# Designing a minibinder for a STY1053 family protein

Our target is a STY1053 family phage-associated protein from Enterobacteriaceae.

Target sequence: MKYLVTSGAVLRFTDGSQVELTPGVHSFEKYVTEHWAFSAHARAIDEDEIKQNQGGEDLSQKIAELESTITGLQQQVDEKDSAITGLQQQVDDLTDKLASQEAGNAKKQPSTNK

Starting binder: SILERIERGLKEMRELAERIKELAKEILRELRGELSEIRIERFERIVERNERIIERIERLLERLN

Predicted starting complex, target first:
């Protein structure tokens, strides 16, 4: 079970040990949650409440993830553009070669086609 | 064939550019309140750039057909 710590505190136990509560969402062992002061600084939350409380942070994280996705996709677009440009150059080279062969064939073809 | 490779590459590039455009539009539509003006302008330019890429691809595909 997870808890929302609403204020910072240090819990002292009878064996002399201490546990620090820091603001935020944390999981705690059962003995910590049973401390008499624990409920003054934390409350239990469930999975649906965690999502609601993190709604603003979820949006900021979602934006960052979408930006990262866009950057990766843009890199893929740039890589494909470079590859297509290379293939287009090959088509242009072949087209020029074919045009040169037709020019040469035109000079020979009248003499052989007759 | 080299022309089939070009056509396939153009179609794949169009799909990527459309996805980028739609992601940027989604951010601008749904999350605008979470963005600074500089980031809003950046996403608007991403949309415009990819619209131009798609237009170029469509002209090239028409030329192949």
């Amino acid at each position: 079970m997870k808890y929302l710590v609403t204020s910072g505190a240090v819990l002292r136990f009878t064996d002399g040990s201490q546990v620090e509560l820091t603001p935020g969402v944390h999981s705690f062992e059962k003995y910590v949650t049973e401390h008499w002061a624990f409920s003054a600084h934390a409350r239990a939350i469930d999975e649906d409440e965690i999502k609601q409380n993190q709604g603003g942070e979820d949006l900021s994280q979602k934006i960052a993830e979408l930006e990262s996705t866009i950057t990766g996709l843009q890199q893929q677009v740039d890589e494909k553009d470079s590859a297509i440009t290379g293939l287009q150059q090959q088509v242009d080279d072949l087209t020029d070669k074919l045009a040169s062969q037709e020019a040469g064939n035109a000079k020979k073809q009248p003499s052989t086609n007759k | 064939s080299i022309l089939e490779r070009i056509e396939r590459g153009l179609k794949e590039m169009r799909e990527l550019a459309e996805r980028i455009k739609e992601l940027a539009k989604e951010i601008l539509r749904e999350l605008r309140g979470e963005l600074s003006e500089i980031r809003i302008e950046r996403f608007e330019r991403i949309v415009e750039r990819n619209e131009r890429i798609i237009e170029r691809i469509e002209r090239l595909l028409e030329r192949l057909n």

Every structure and outcome here is computed, and none is measured.

## Trial 1: R5E and I27M

We make R5E and I27M, and the binder is now predicted to bind more readily. Both sit on its first helix. Where I27 reached only the target's L66, the longer, flexible M27 also reaches I63. E5 merely grazes the target's L87, which R5 leaned against. We can't yet divide the credit, but the pair becomes the running best.

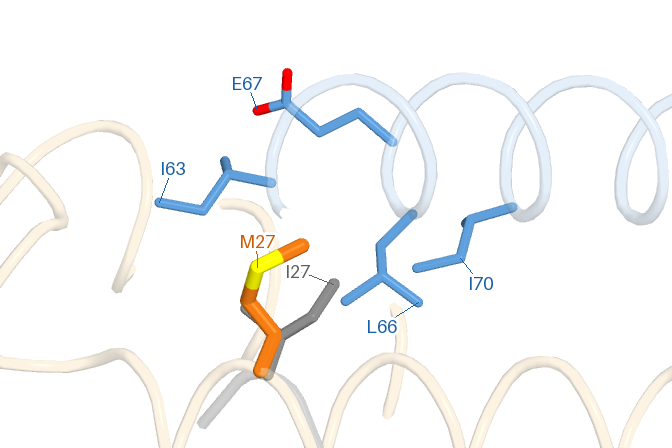
I27M beside target I63, L66, E67 and I70, with the old side chain gray, the new one orange and target residues blue. In every panel, a dashed line is a polar contact in that particular model; the description keeps to bonds found in a majority of the models.

## Trial 2: M27I

I'd call M27I a loser for predicted binding. Restoring isoleucine keeps the contact with the target's L66 and gives up I63. Since E5 stays put, this isolates position 27: methionine is favored, probably for its reach along this hydrophobic patch. We keep M27.

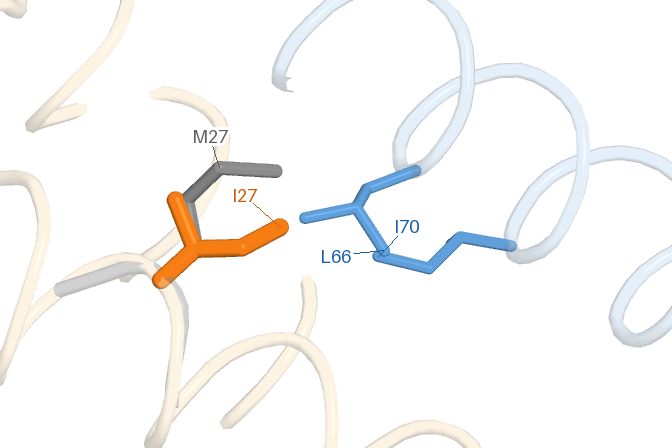
M27I near target L66 and I70, with the old binder laid onto the new pose.

## Trial 3: L23E and R56K

The binder with L23E and R56K is predicted to fall far short of the running best. L23 rested against the target's I70, and R56, on the binder's second helix, formed a salt bridge with the target's D81. The variant has no reliable placement, so we can't read new contacts. I suspect the charge introduced against a hydrophobic surface, but we discard both changes.

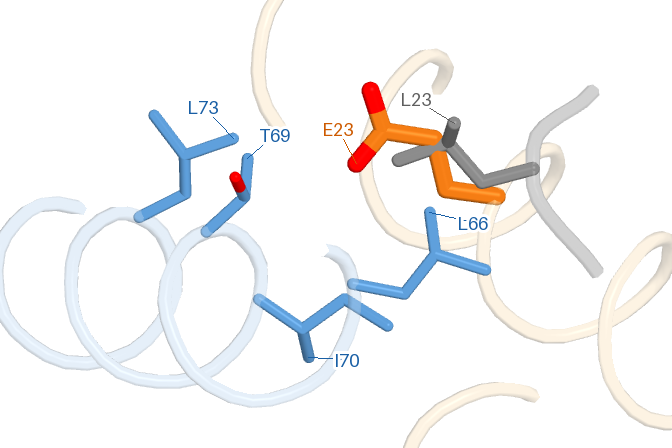
L23E with target L66, T69, I70 and L73.

## Trial 4: M13N and I53Y

Next come M13N and I53Y, and what follows is a predicted gain in binding. M13 lay against the target's V77, K80 and D81. N13 keeps V77 and K80 and hydrogen-bonds to the V77 backbone. On the second helix, I53 hardly reached the target, whereas Y53 meets target V77 and D81 and hydrogen-bonds to the latter.

Tyrosine suits such a mixed surface, offering a ring for the valine and a hydroxyl for the aspartate. The binder's E12 and L16 lose some contact, and either change could explain the gain. We carry both forward.

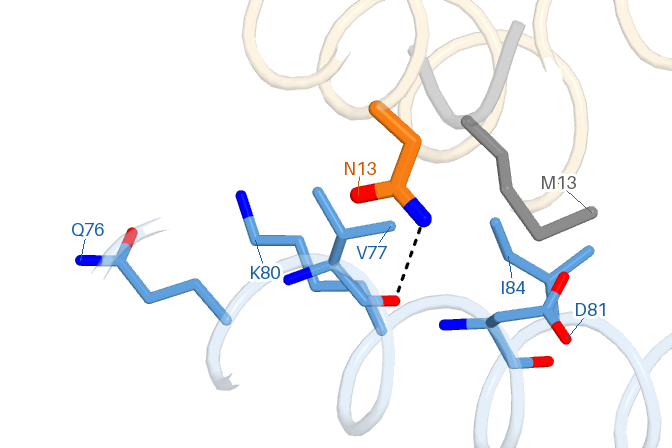
M13N among target Q76, V77, K80, D81 and I84.

## Trial 5: E12K and Y53F

The variant with E12K and Y53F comes out with much lower predicted affinity. E12 formed a salt bridge with the target's K80, so lysine would bring like charges together. Phenylalanine lacks the hydroxyl that Y53 offered the target's D81. Either could matter, and the modelled complex is too uncertain to tell us. We keep neither.

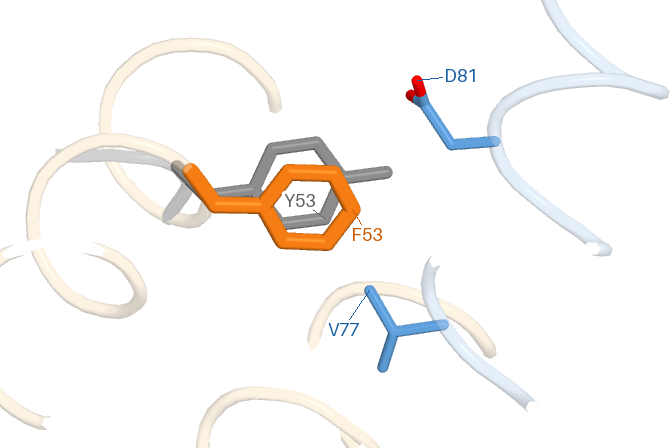
Y53F near target V77 and D81, with the variant laid onto the earlier pose.

## Trial 6: I20P and M27R

With I20P and M27R, the binder is expected to bind far less readily. I20 sat against the target's L73 and Q74, and M27, in this model, against L66 and E67. No dependable pose emerges. Proline may disrupt the first helix, and arginine may suit the leucine poorly, even with a glutamate nearby. The running best stands.

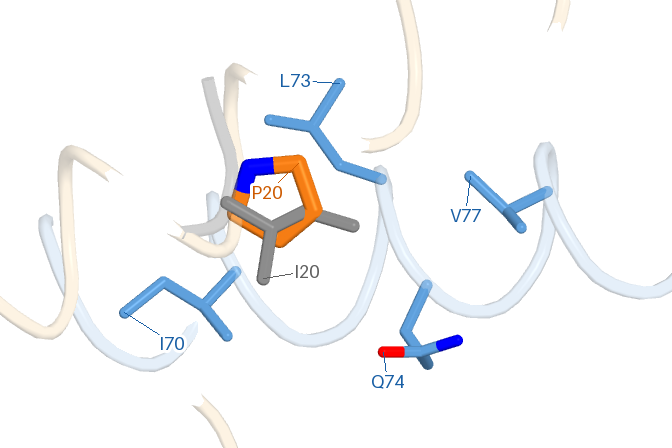
I20P near target I70, L73, Q74 and V77, with the variant laid onto the earlier pose.

## Trial 7: I6L, G9A and I20V

I'd call I6L, G9A and I20V together a winner for predicted binding. L6 keeps the target's L87 and Q88, and the smaller V20 keeps L73 and Q74. Alanine's methyl group settles against the target's I84, which G9 scarcely reached, and alanine also favors a helix more than glycine does.

Elsewhere, binder N13 gains target I84, and binder L16 regains Q76 and K80, while binder L23 loses T69. The helix may simply sit more snugly, though no single change earns the credit. We adopt all three.

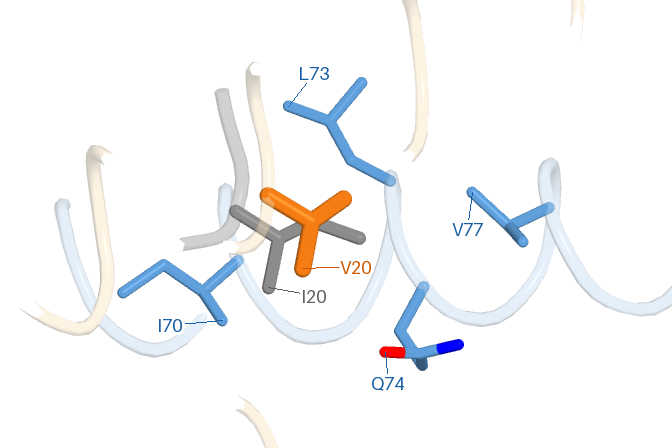
I20V beside target I70, L73, Q74 and V77.

## Trial 8: L23W

The binder with L23W underperforms the running best in the prediction. L23 touched the target's L66 and I70; tryptophan keeps I70 and trades L66 for T69 and L73. Further along, the binder's L31 and E34 lose target I63, and its M27 loses E67. The large ring may be displacing this end of the helix, so leucine stays.

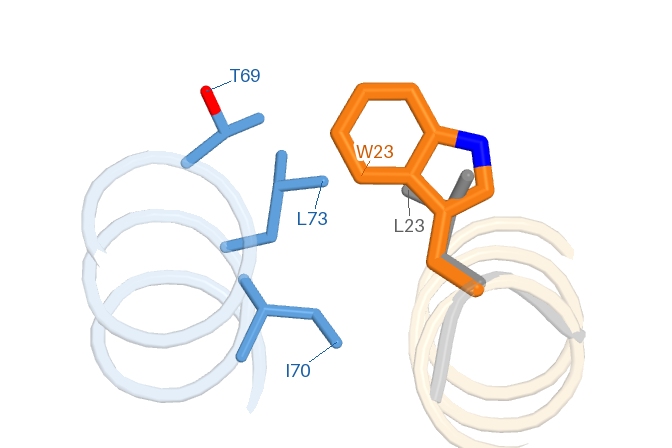
L23W near target T69, I70 and L73, with the old binder laid onto the new pose.

## Trial 9: E26I

We change the binder by E26I, with essentially no net effect on predicted binding. E26 paired with the target's K62 in the starting design, but here neither glutamate nor isoleucine holds a lasting contact. The position seems to contribute little, and we keep E26.

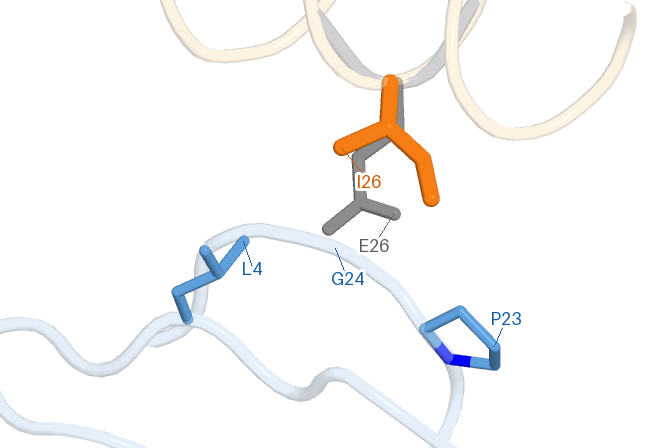
E26I with target L4, P23 and G24, the old binder laid onto the new pose.

## Trial 10: V20I and M27F

The variant with V20I and M27F shows sharply lower predicted affinity. I20 meets the same target residues as V20, L73 and Q74. M27 now spans the target's I63, L66, E67 and I70, but F27 retains only I63 and L66. The binder's L31 and E34 also lose target I63, and its A17 loses V77.

Earlier running bests carried I20, so I suspect the rigid ring, although this trial doesn't isolate it. We drop both.

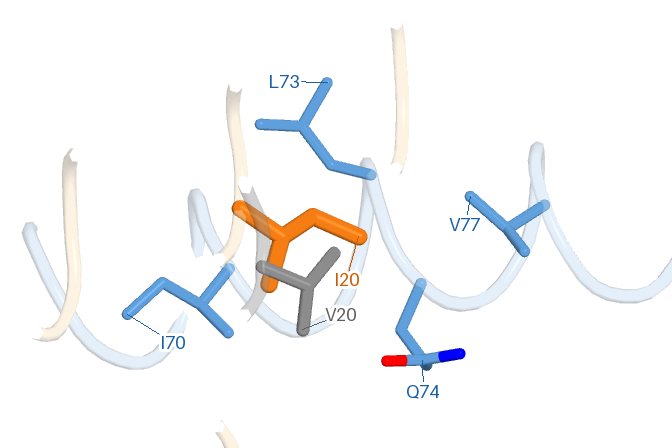
V20I beside target I70, L73, Q74 and V77.

## Trial 11: L10Y and Y53L

After L10Y and Y53L, the binder is predicted to bind less readily. Y10 preserves leucine's contact with the target's I84 and adds a hydrogen bond to Q88. But L53 only brushes the target's V77 and D81, without tyrosine's hydrogen bond, and the binder's L16 and A17 lose V77 too. Losses around that valine plausibly outweigh the new bond. Neither change stays.

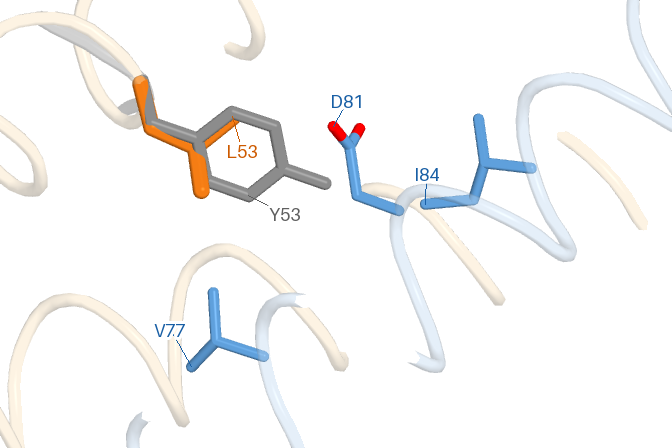
Y53L near target V77, D81 and I84.

## Trial 12: N13L and M27K

I'd call N13L with M27K a heavy loser for predicted binding. Leucine's side chain can't make N13's hydrogen bond to the backbone of target V77, and lysine brings charge to the largely hydrophobic patch around target L66. With no trustworthy pose, both explanations remain guesses. We leave the pair behind.

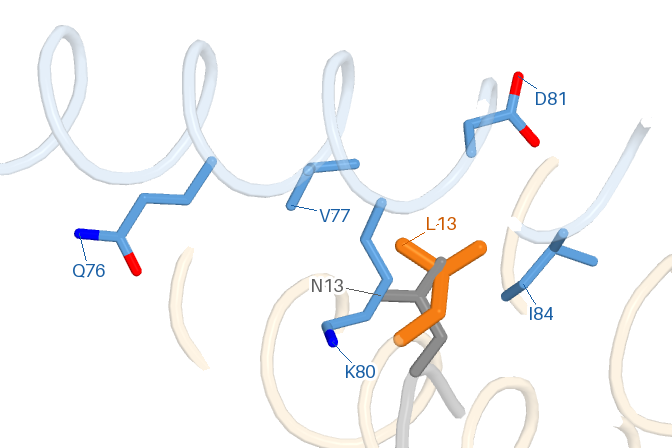
N13L with target Q76, V77, K80, D81 and I84.

## Trial 13: L3R

The binder with L3R roughly matches the running best in predicted binding. L3, near the binder's N terminus, rests on the target's V91, while arginine only skims it. This contact at the edge of the interface appears to matter little. We stay with L3.

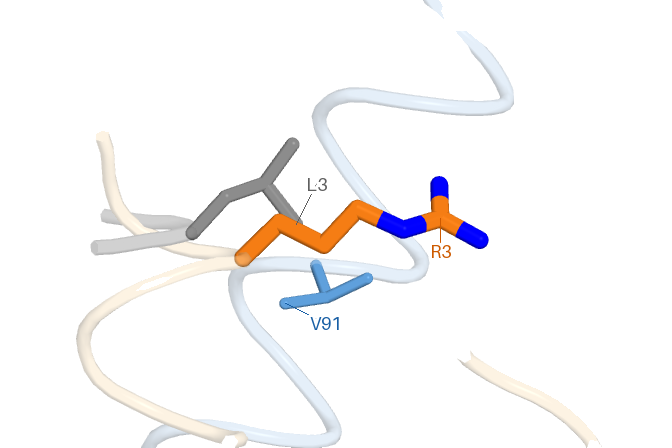
L3R beside target V91.

## Trial 14: L3I and R56K

We make L3I and R56K, and predicted binding hardly moves. I3 makes only glancing contact with the target's V91, and K56 fails to maintain R56's salt bridge to target D81. The binder's M27 also loses target I70. That R56K is tolerated here points to L23E as the likelier problem in trial 3. The running best is unchanged.

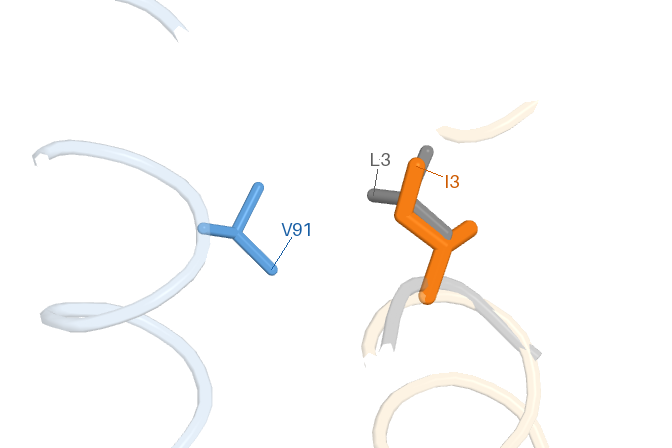
L3I beside target V91.

## Trial 15: A9N

Variant A9N comes out with about the same predicted affinity. Like alanine, asparagine touches the target's I84, and it adds contact with L87 and a hydrogen bond to K80. Meanwhile, target K80 gains the binder's E12 and loses its L16. The extra contacts bring no evident benefit, perhaps because an exposed hydrogen bond competes with water. We keep A9.

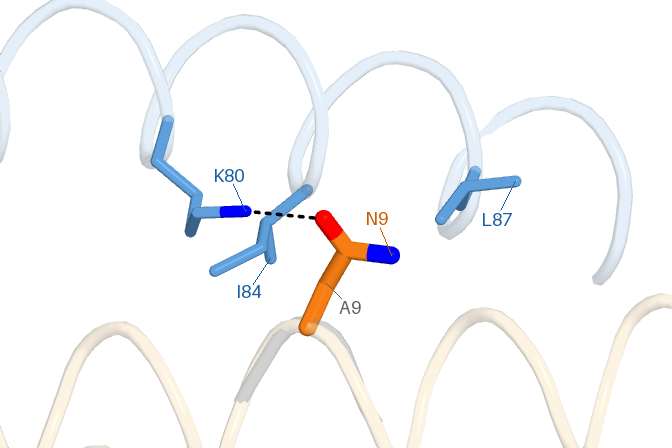
A9N near target K80, I84 and L87, with the old binder laid onto the new pose.

## Trial 16: L31Y

With L31Y, the binder is predicted to bind more readily. Near the end of the first helix, L31 touched only the target's I63, whereas tyrosine covers L59, I63 and L66. The binder's E26 also gains target L66, though its R42 loses a hydrogen bond to target T71. The broad ring probably helps by covering more hydrophobic surface. We keep it.

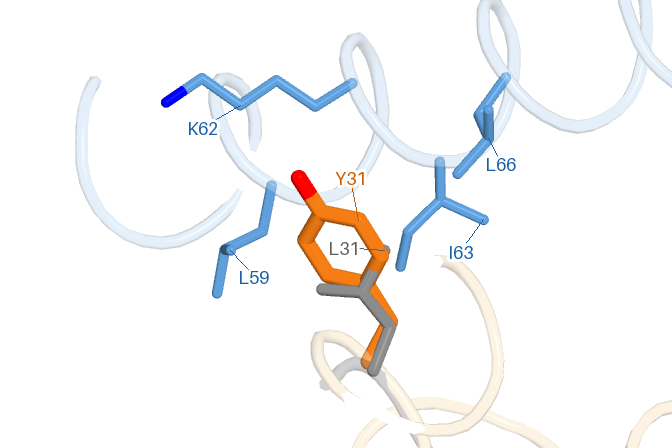
L31Y beside target L59, K62, I63 and L66.

## What this target wants

The overall best design carries R5E, I6L, G9A, M13N, I20V, I27M, L31Y and I53Y, and is predicted to bind far better than the start.

Final binder: SILEELERALKENRELAERVKELAKEMLREYRGELSEIRIERFERIVERNERYIERIERLLERLN

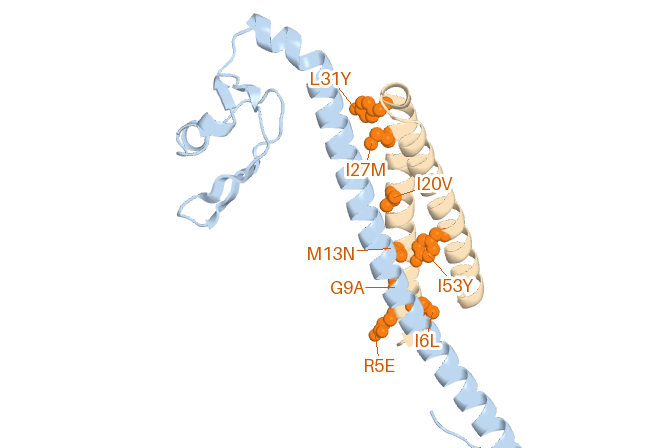
The final complex, with the target pale blue, the binder pale orange and side chains that differ from the start as orange spheres.

The predictions favor covering the target's helical, hydrophobic stripe from L59 to V91 with side chains matched to the space. The clearest single-position evidence supports flexible methionine at binder position 27, leucine over tryptophan at 23, and tyrosine at 31. The binder's L6, A9, L10, L16 and V20 continue that nonpolar surface, and its F43 and I46 meet target I70 from the second helix.

Around target V77 and D81, the predictions favor side chains that both nestle in and hydrogen-bond: binder N13 and Y53, although neither was tested alone. Binder R39 and R42 pair with target E67, binder R49 with D78, and binder N50 with Q74, but we never varied these. Binder positions 3, 9, 26 and 56 tolerate the alternatives tried.

The predictions disfavor tryptophan at 23 and isoleucine at 27. With less certainty, since these changes came in pairs, they argue against charge at 23 or 27, phenylalanine at 27, proline at 20, lysine at 12, and removing the hydrogen-bonding groups at 13 and 53.